Side-chain substitutions in a minibinder against (2E)-enoyl-[ACP] glycyltransferase

The starting design was a helical minibinder of 94 residues, modelled against the (2E)-enoyl-[ACP] glycyltransferase of Actinomycetes. Nothing here was measured experimentally: all structures and binding effects are computational predictions.

Target sequence: MPAPEEEHALRFGEDAELLDRVLRPYREHCKYLKSAVVTASTDPDTAPLTARCEFEIPESCYIDDTGHFNAVEFNICYNQMFYYVAAKAVLEKAAEPYAQWTMDDYWRRQLPNILITDFRSSFRRAMHGKRFYGEISFTRIHQRGSLLINDTRCRYWDDGTGDCRGEVKVVITDAPAVG

Starting design: GFKFFEEAKGIDSMNNAEKIAAAKEMLKELRGYKPGELSEETLRKVIAYSTEKIAQVRAKLEAGDGADDDDLEELLRIFLISKVLANQLLPHRQ

Predicted structure:
Amino acid sequence: MPAPEEEHALRFGEDAELLDRVLRPYREHCKYLKSAVVTASTDPDTAPLTARCEFEIPESCYIDDTGHFNAVEFNICYNQMFYYVAAKAVLEKAAEPYAQWTMDDYWRRQLPNILITDFRSSFRRAMHGKRFYGEISFTRIHQRGSLLINDTRCRYWDDGTGDCRGEVKVVITDAPAVG
Amino acid sequence: GFKFFEEAKGIDSMNNAEKIAAAKEMLKELRGYKPGELSEETLRKVIAYSTEKIAQVRAKLEAGDGADDDDLEELLRIFLISKVLANQLLPHRQ
Repeated sequence: MPAPEEEHALRFGEDAELLDRVLRPYREHCKYLKSAVVTASTDPDTAPLTARCEFEIPESCYIDDTGHFNAVEFNICYNQMFYYVAAKAVLEKAAEPYAQWTMDDYWRRQLPNILITDFRSSFRRAMHGKRFYGEISFTRIHQRGSLLINDTRCRYWDDGTGDCRGEVKVVITDAPAVG
Repeated sequence: GFKFFEEAKGIDSMNNAEKIAAAKEMLKELRGYKPGELSEETLRKVIAYSTEKIAQVRAKLEAGDGADDDDLEELLRIFLISKVLANQLLPHRQ
């Protein structure tokens, strides 16, 4: 019987070099994503890509300490998760259409072409923002011409009762033609 | 060995439910292998087949009136996954 890690998923280990490169545009004190483990599903009934992530925000980058995870931090963490997972999917050829991209295609587009078009967040239970976990799922990846549309869901939680969720649509413009 | 292509004759004439079932069997068989276990020749046939089917399904989605869209979207997902998985099973990562 195959091991669970290969039955319905392709699991990729942490990639510190890729994470460093993805986060290079950020100021050092705003690099919140500390690790991510990406999984690509081989089950057509589940999300094509997911990642389990760890975060640290020892101090806010813009305001005195509020004592809790806030909407600005939610958004910054979301962007870092999205960037890393998209980059990893290109690097590992983990999901279409990302598997057809080169890494140069990705680097040219990370900053100018990855646009959030819809962003909904829900802070169900407050969480401390110092050390916590996250998950992002690309629930649908769909290309229309040069627009690559990513429907995603995310969740953040801490070791306590913290629970924050999001539904975010991201459109990548000028996406490479797909075959 | 990988048996899908020995039994694939006539799939194009099947209805969408039967095509989905056949595509799922291909994917299920593919999941049974580790990298290096299947020949490059076999894996490239899966990639080529999946690529052709993706194009056919996309064309039908664009040309159709929406009646078959759920089935066509399911076929599309299966072939996209099959293409990814076959590439991952290649010994040198195409």

The binder's third helix formed most of the interface. Its R77, I78, I81 and L85 lay along the target loop carrying T42 and P44, with E74 close to the target's D45. Its L80, V84 and Q88 faced a second target stretch, from E92 to E96. From the first helix, binder L27 and R31 also reached the P44 loop, while R58 on the second helix met the target's last residue, G179.

1. With Q88I in place, the binder plausibly bound worse than the starting design, according to the prediction. Binder Q88 had rested against target L10 and F12 and hydrogen-bonded to the backbone of E92 and K93. The variant could not be placed reliably on the target, but a branched, wholly nonpolar side chain may have been a poor match for this partly polar site. The start remained the working design.

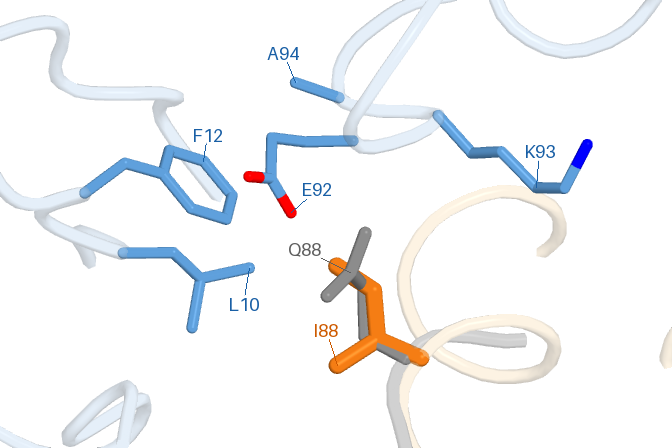
Q88I beside target L10, F12, E92, K93 and A94, with the old side chain in gray, the new one in orange and target residues in blue. The close-ups each come from a single predicted structure, whose polar contacts are dashed; the text goes by what most predictions agree on, which may be fewer bonds.

2. The predicted binding outlook for R31K was likely negative. Binder R31 had leaned on target H8 and made hydrogen bonds to T42, including its backbone. Lysine keeps the charge but lacks arginine's flat, hydrogen-bonding end, so charge alone was perhaps insufficient. No dependable pose emerged to check this, and R31 stayed.

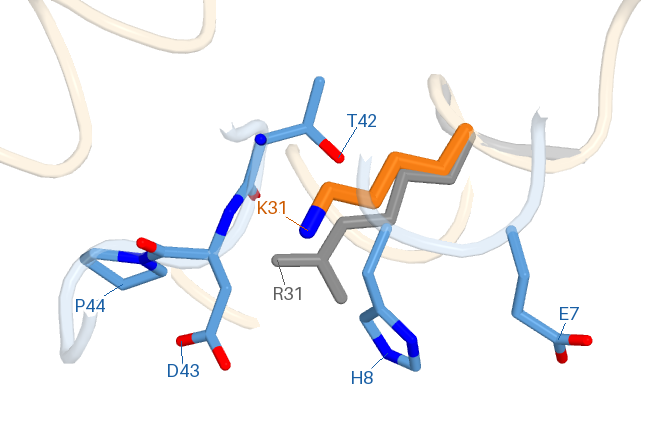
R31K, overlaid on the earlier pose, near target H8, T42 and P44.

3. Together, R77V, I81H and Q88K probably impaired modelled binding and were dropped. Binder R77 had bonded to the backbone of target P44, I81 had covered T42 and P44, and Q88 had held the backbone of E92 and K93. With three positions on the third helix changed and the resulting placement uncertain, no single substitution could be blamed.

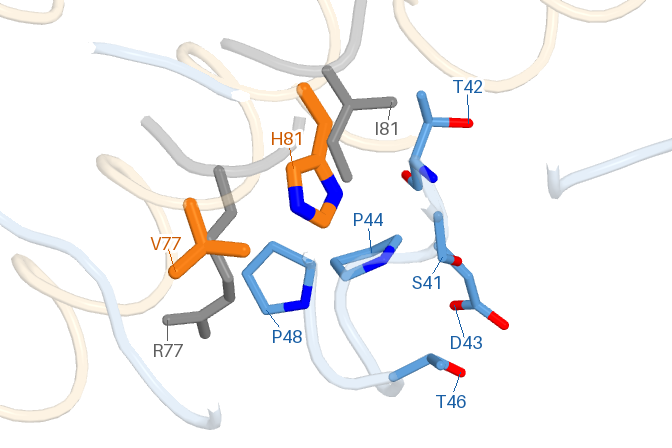
I81H and R77V beside target S41, T42, D43, P44, T46 and P48.

4. R58L appeared to impair predicted binding and was not kept. Leucine's side chain cannot supply the hydrogen bond that binder R58 had made to the backbone of target G179. A nonpolar group may also have been ill suited to the target's polar chain end, although the variant gave no trustworthy pose.

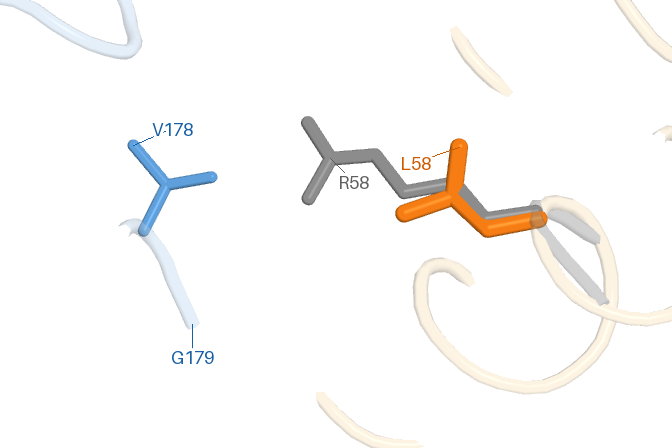
R58L, overlaid on the earlier pose, near target V178 and G179.

5. The R93Y variant was predicted to be a weaker binder than the working design and was set aside. Binder R93 sat in a loop with no consistent target contact, and the tyrosine variant's placement was unresolved. The contacts did not explain this result.

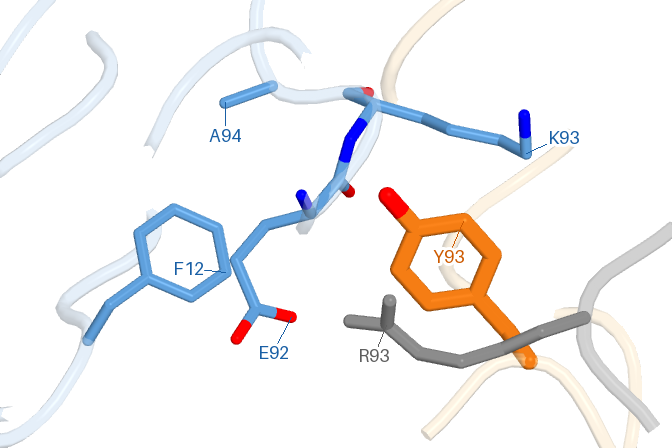
R93Y, overlaid on the earlier pose, near target F12, E92, K93 and A94.

6. The L80Q variant far outperformed the working design in computed binding and replaced it. Both leucine and glutamine lay against target E96 from the binder's third helix. A polar amide was probably a better neighbour for that carboxylate than a hydrocarbon, though no hydrogen bond between them appeared. Elsewhere, binder R58 gained contact with target V178, and R77 lost its bond to the backbone of target P44.

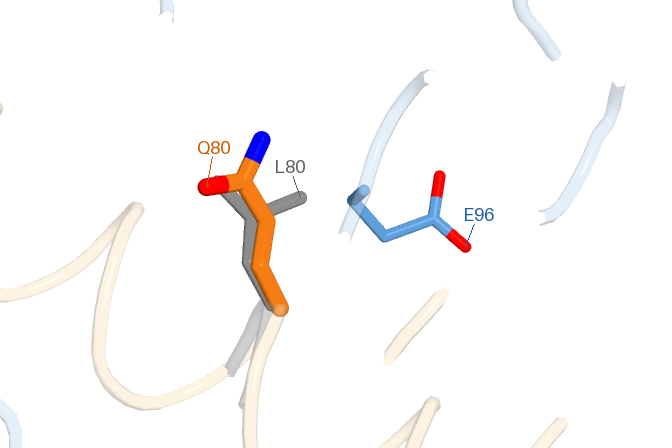
L80Q beside target E96.

7. With E73L, K83I and L85F in place, the binder was expected to bind far worse, and none was kept. On the third helix, binder E73 and K83 had formed salt bridges with target R140 and E96 respectively, while L85 only grazed target L10. Nonpolar replacements could form neither bridge, and phenylalanine added bulk. Any of these might have mattered, and there was no reliable pose to inspect.

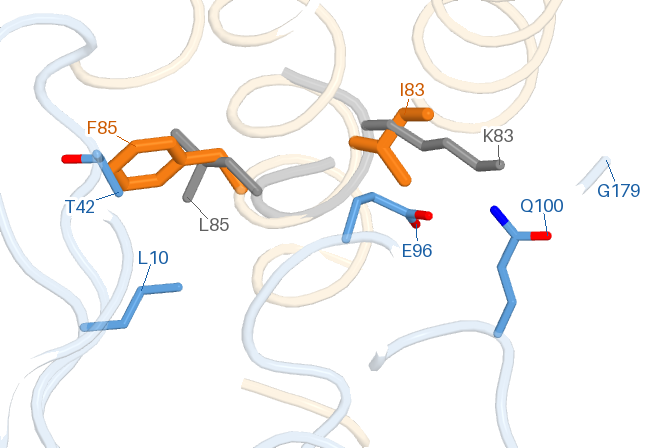
L85F and K83I, overlaid on the earlier pose, near target L10, T42, E96 and Q100.

8. The computed outlook for K24H, R58D and V84L together was likely neutral, so the working design stood. Binder H24 settled against target P44, which lysine had only brushed. D58 bonded to target H142 where arginine had touched V178, and L84 added target E96 to valine's contacts with A94 and A95. The binder shifted, and its Q88 lost hold of target L10 and the E92 backbone, so gains and losses may have cancelled.

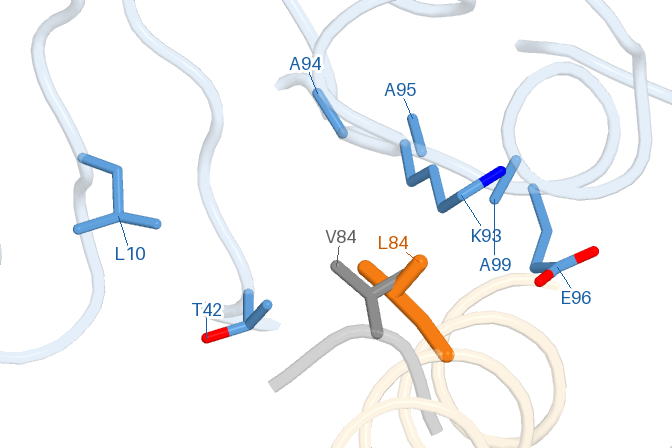
V84L near target L10, T42, A94, A95 and E96.

9. E74Y probably improved binding in the model and entered the working design. Binder E74, on the third helix, had placed a negative charge close to target D45. Tyrosine instead lay against P44 and D45 and hydrogen-bonded to D45. Relief of the repulsion and the ring's fit against proline could both have helped, even though binder L27 lost contact with P44.

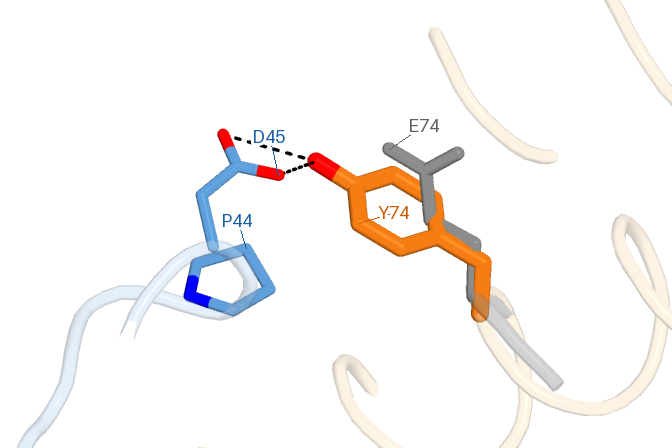
E74Y beside target P44 and D45.

10. Q88Y appeared to have little effect on predicted binding, and glutamine was retained. Tyrosine preserved the contact with target L10 but gave up the hydrogen bonds to the backbone of E92 and K93, while binder R31 gained packing against target T42. Those bonds thus seemed dispensable here, at least with a large, partly polar side chain in the site.

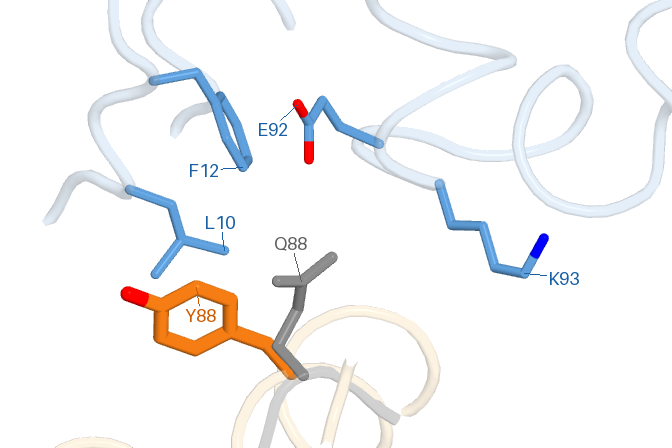
Q88Y beside target L10, F12, E92 and K93.

11. The I81H variant was computed to be a far weaker binder than the working design and was discarded. Histidine still touched target T42 and P44, as isoleucine had, and added contact with P48 and a bond to the S41 backbone. However, binder R77 lost its packing against target P44 and P48, and R58 left target V178. The polar ring may have been costly to bury, or may have displaced R77.

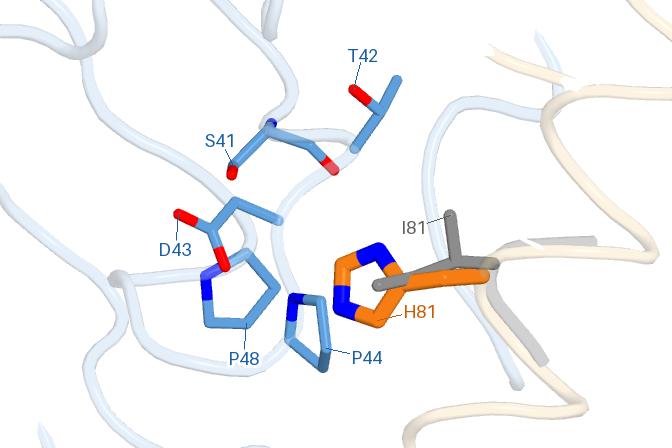
I81H among target S41, T42, D43, P44 and P48.

12. The variant with E73D, Y74S and V84N fell far short of the working design in predicted binding and was not adopted. In a shifted pose, binder D73 paired with target R144 instead of R140, and S74 lost tyrosine's hold on P44 and D45. Binder N84 traded packing against target A94 and A95 for a hydrogen bond to E96, whose salt bridge with binder K83 disappeared. Lost nonpolar contact was a plausible cause, but the three effects could not be separated.

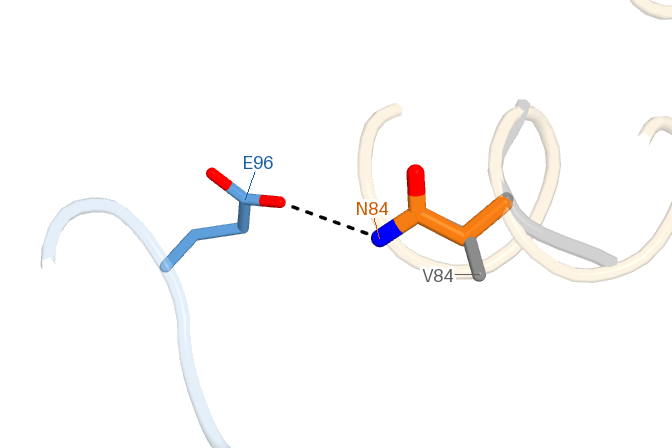
V84N near target E96, with the old binder overlaid on the new pose.

13. With R31H, E73A and P91R in place, the binder plausibly bound better in the prediction, and all three were carried forward. Binder H31 kept arginine's contact with target H8 and its bond to the T42 backbone, and also packed against T42. A73 gave up the salt bridge to target R140. Binder R91, where proline had made no lasting contact, engaged target E92 through a salt bridge and a backbone hydrogen bond. That pairing may have helped, but the gain belonged to the set.

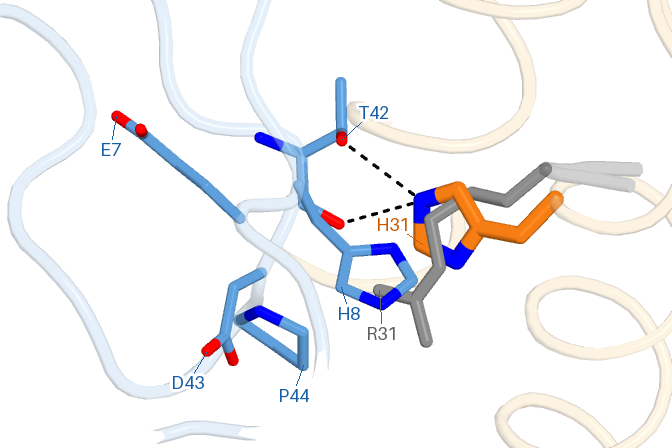
R31H beside target E7, H8, T42, D43 and P44.

14. For R58N, the modelled binding outlook was likely neutral, and arginine stayed. Binder R58 had lain against target V178 and bonded to the G179 backbone, whereas the shorter asparagine only skimmed V178. These contacts at the target's chain end apparently contributed little in this design.

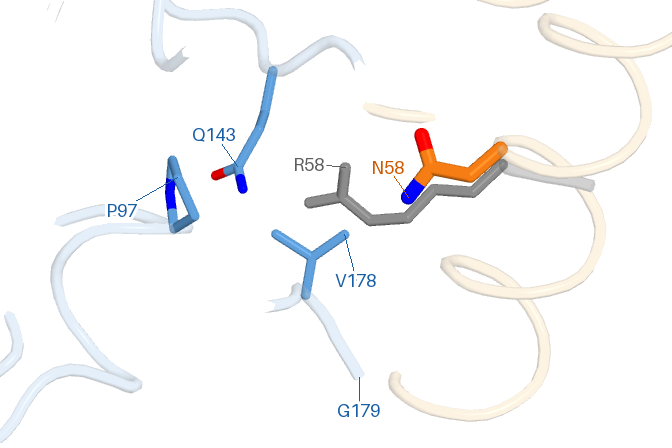
R58N near target P97, Q143, V178 and G179.

15. R77V probably impaired binding greatly, by the computed comparison, and was rejected. The long side chain of binder R77 had stretched across target P44 and P48. Valine is likely too short to span both prolines and is less favourable in a helix, though the variant yielded no credible pose to support either explanation.

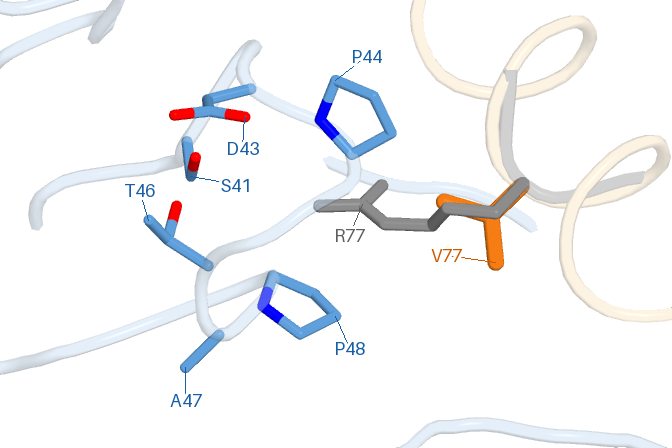
R77V, overlaid on the earlier pose, near target P44, T46, A47 and P48.

16. Q80V appeared to weaken predicted binding severely, so glutamine remained. Valine still touched target E96, but binder V84 lost target A95, Q88 lost its bond to the K93 backbone, and R58 lost its packing with V178. Binder R77 gained a bond to the target's T46 backbone. As with leucine at position 80, a nonpolar group seemed a poor partner for E96.

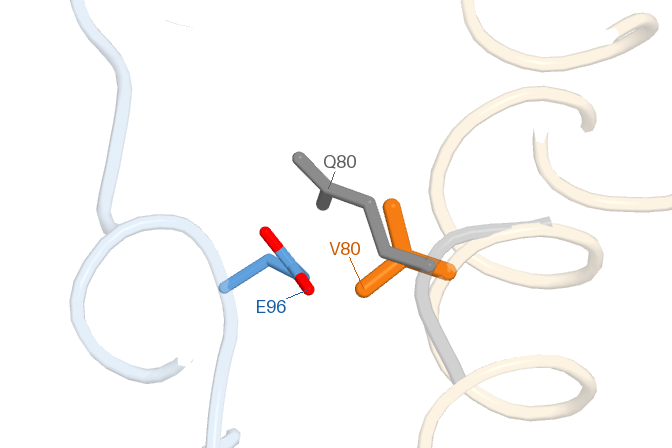
Q80V beside target E96.

17. The K83R variant was about the same as the working design in expected binding and was not taken up. Arginine preserved lysine's salbridge-forming charge, still pairing with target E96, and added a bond to the G179 backbone, while nearby contacts rearranged. Either positive side chain seemed sufficient.

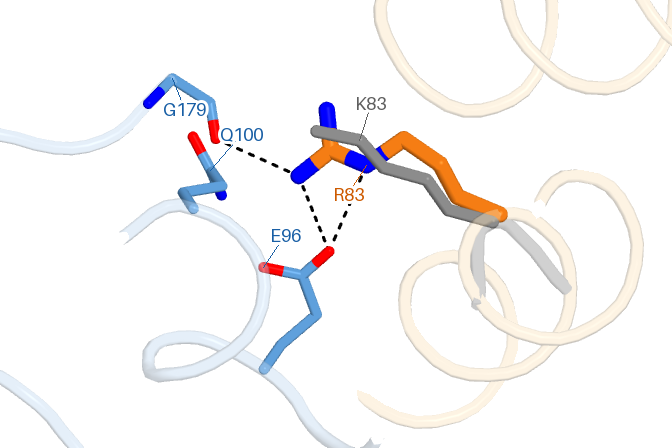
K83R beside target E96, Q100 and G179.

18. The I81K variant underperformed the working design in modelled binding and was dropped. Isoleucine had covered target T42, D43 and P44, and lysine touched more of that loop, bonding to the backbone of S41, D43 and T46. Yet binder R77 again lost target P44 and P48, and K83 lost its salt bridge to E96. As with histidine, new polar contacts apparently did not repay the disturbance.

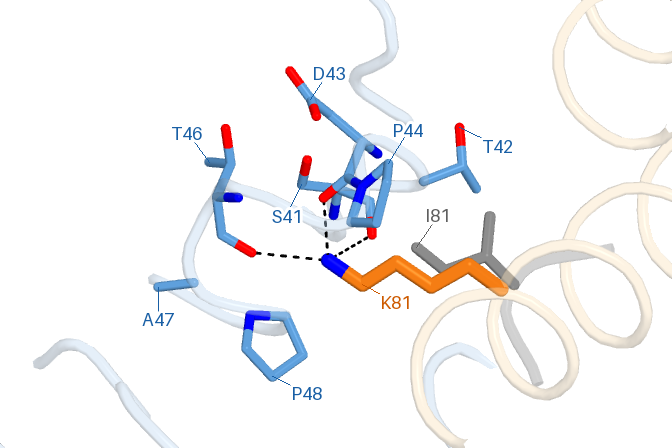
I81K within the target loop from S41 to P48.

The best design overall was variant 13, carrying R31H, E73A, E74Y, L80Q and P91R. It had a confidently modelled interface and was predicted to bind far better than the start.

Final design: GFKFFEEAKGIDSMNNAEKIAAAKEMLKELHGYKPGELSEETLRKVIAYSTEKIAQVRAKLEAGDGADDDDLAYLLRIFQISKVLANQLLRHRQ

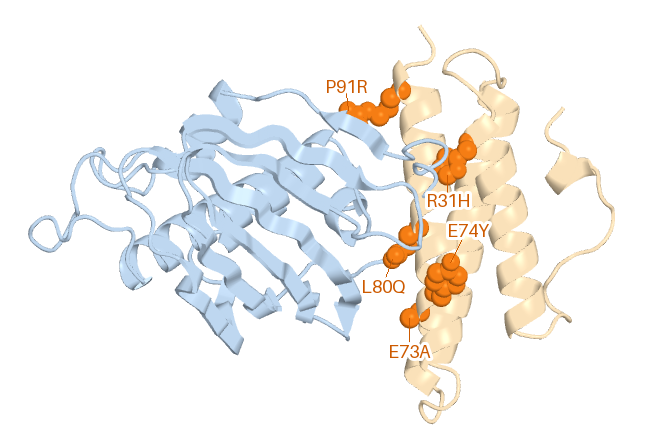
The final complex, with the target in pale blue, the binder in pale orange and side chains that differ from the start as orange spheres.

Against the target's P44 loop, the predictions favoured close packing from the binder: nonpolar isoleucine at 81, a long arginine at 77 across P44 and P48, and tyrosine at 74 beside D45, with L27 and I78 also touching P44. Around target E96, they favoured polar glutamine at binder position 80 and accepted either lysine or arginine at 83, with nonpolar V84 against target A94 and A95. Binder H31 at target H8 and T42, and R91 at target E92, were supported only as a set with A73. Binder positions 58 and 88 tolerated asparagine and tyrosine respectively in later designs, although leucine at 58 and isoleucine at 88 fared worse in the starting one.

The predictions argued against a negative charge beside target D45, leucine or valine at binder position 80, valine at 77 and lysine at 31. They also disfavoured histidine or lysine at 81, even though both added hydrogen bonds to the target.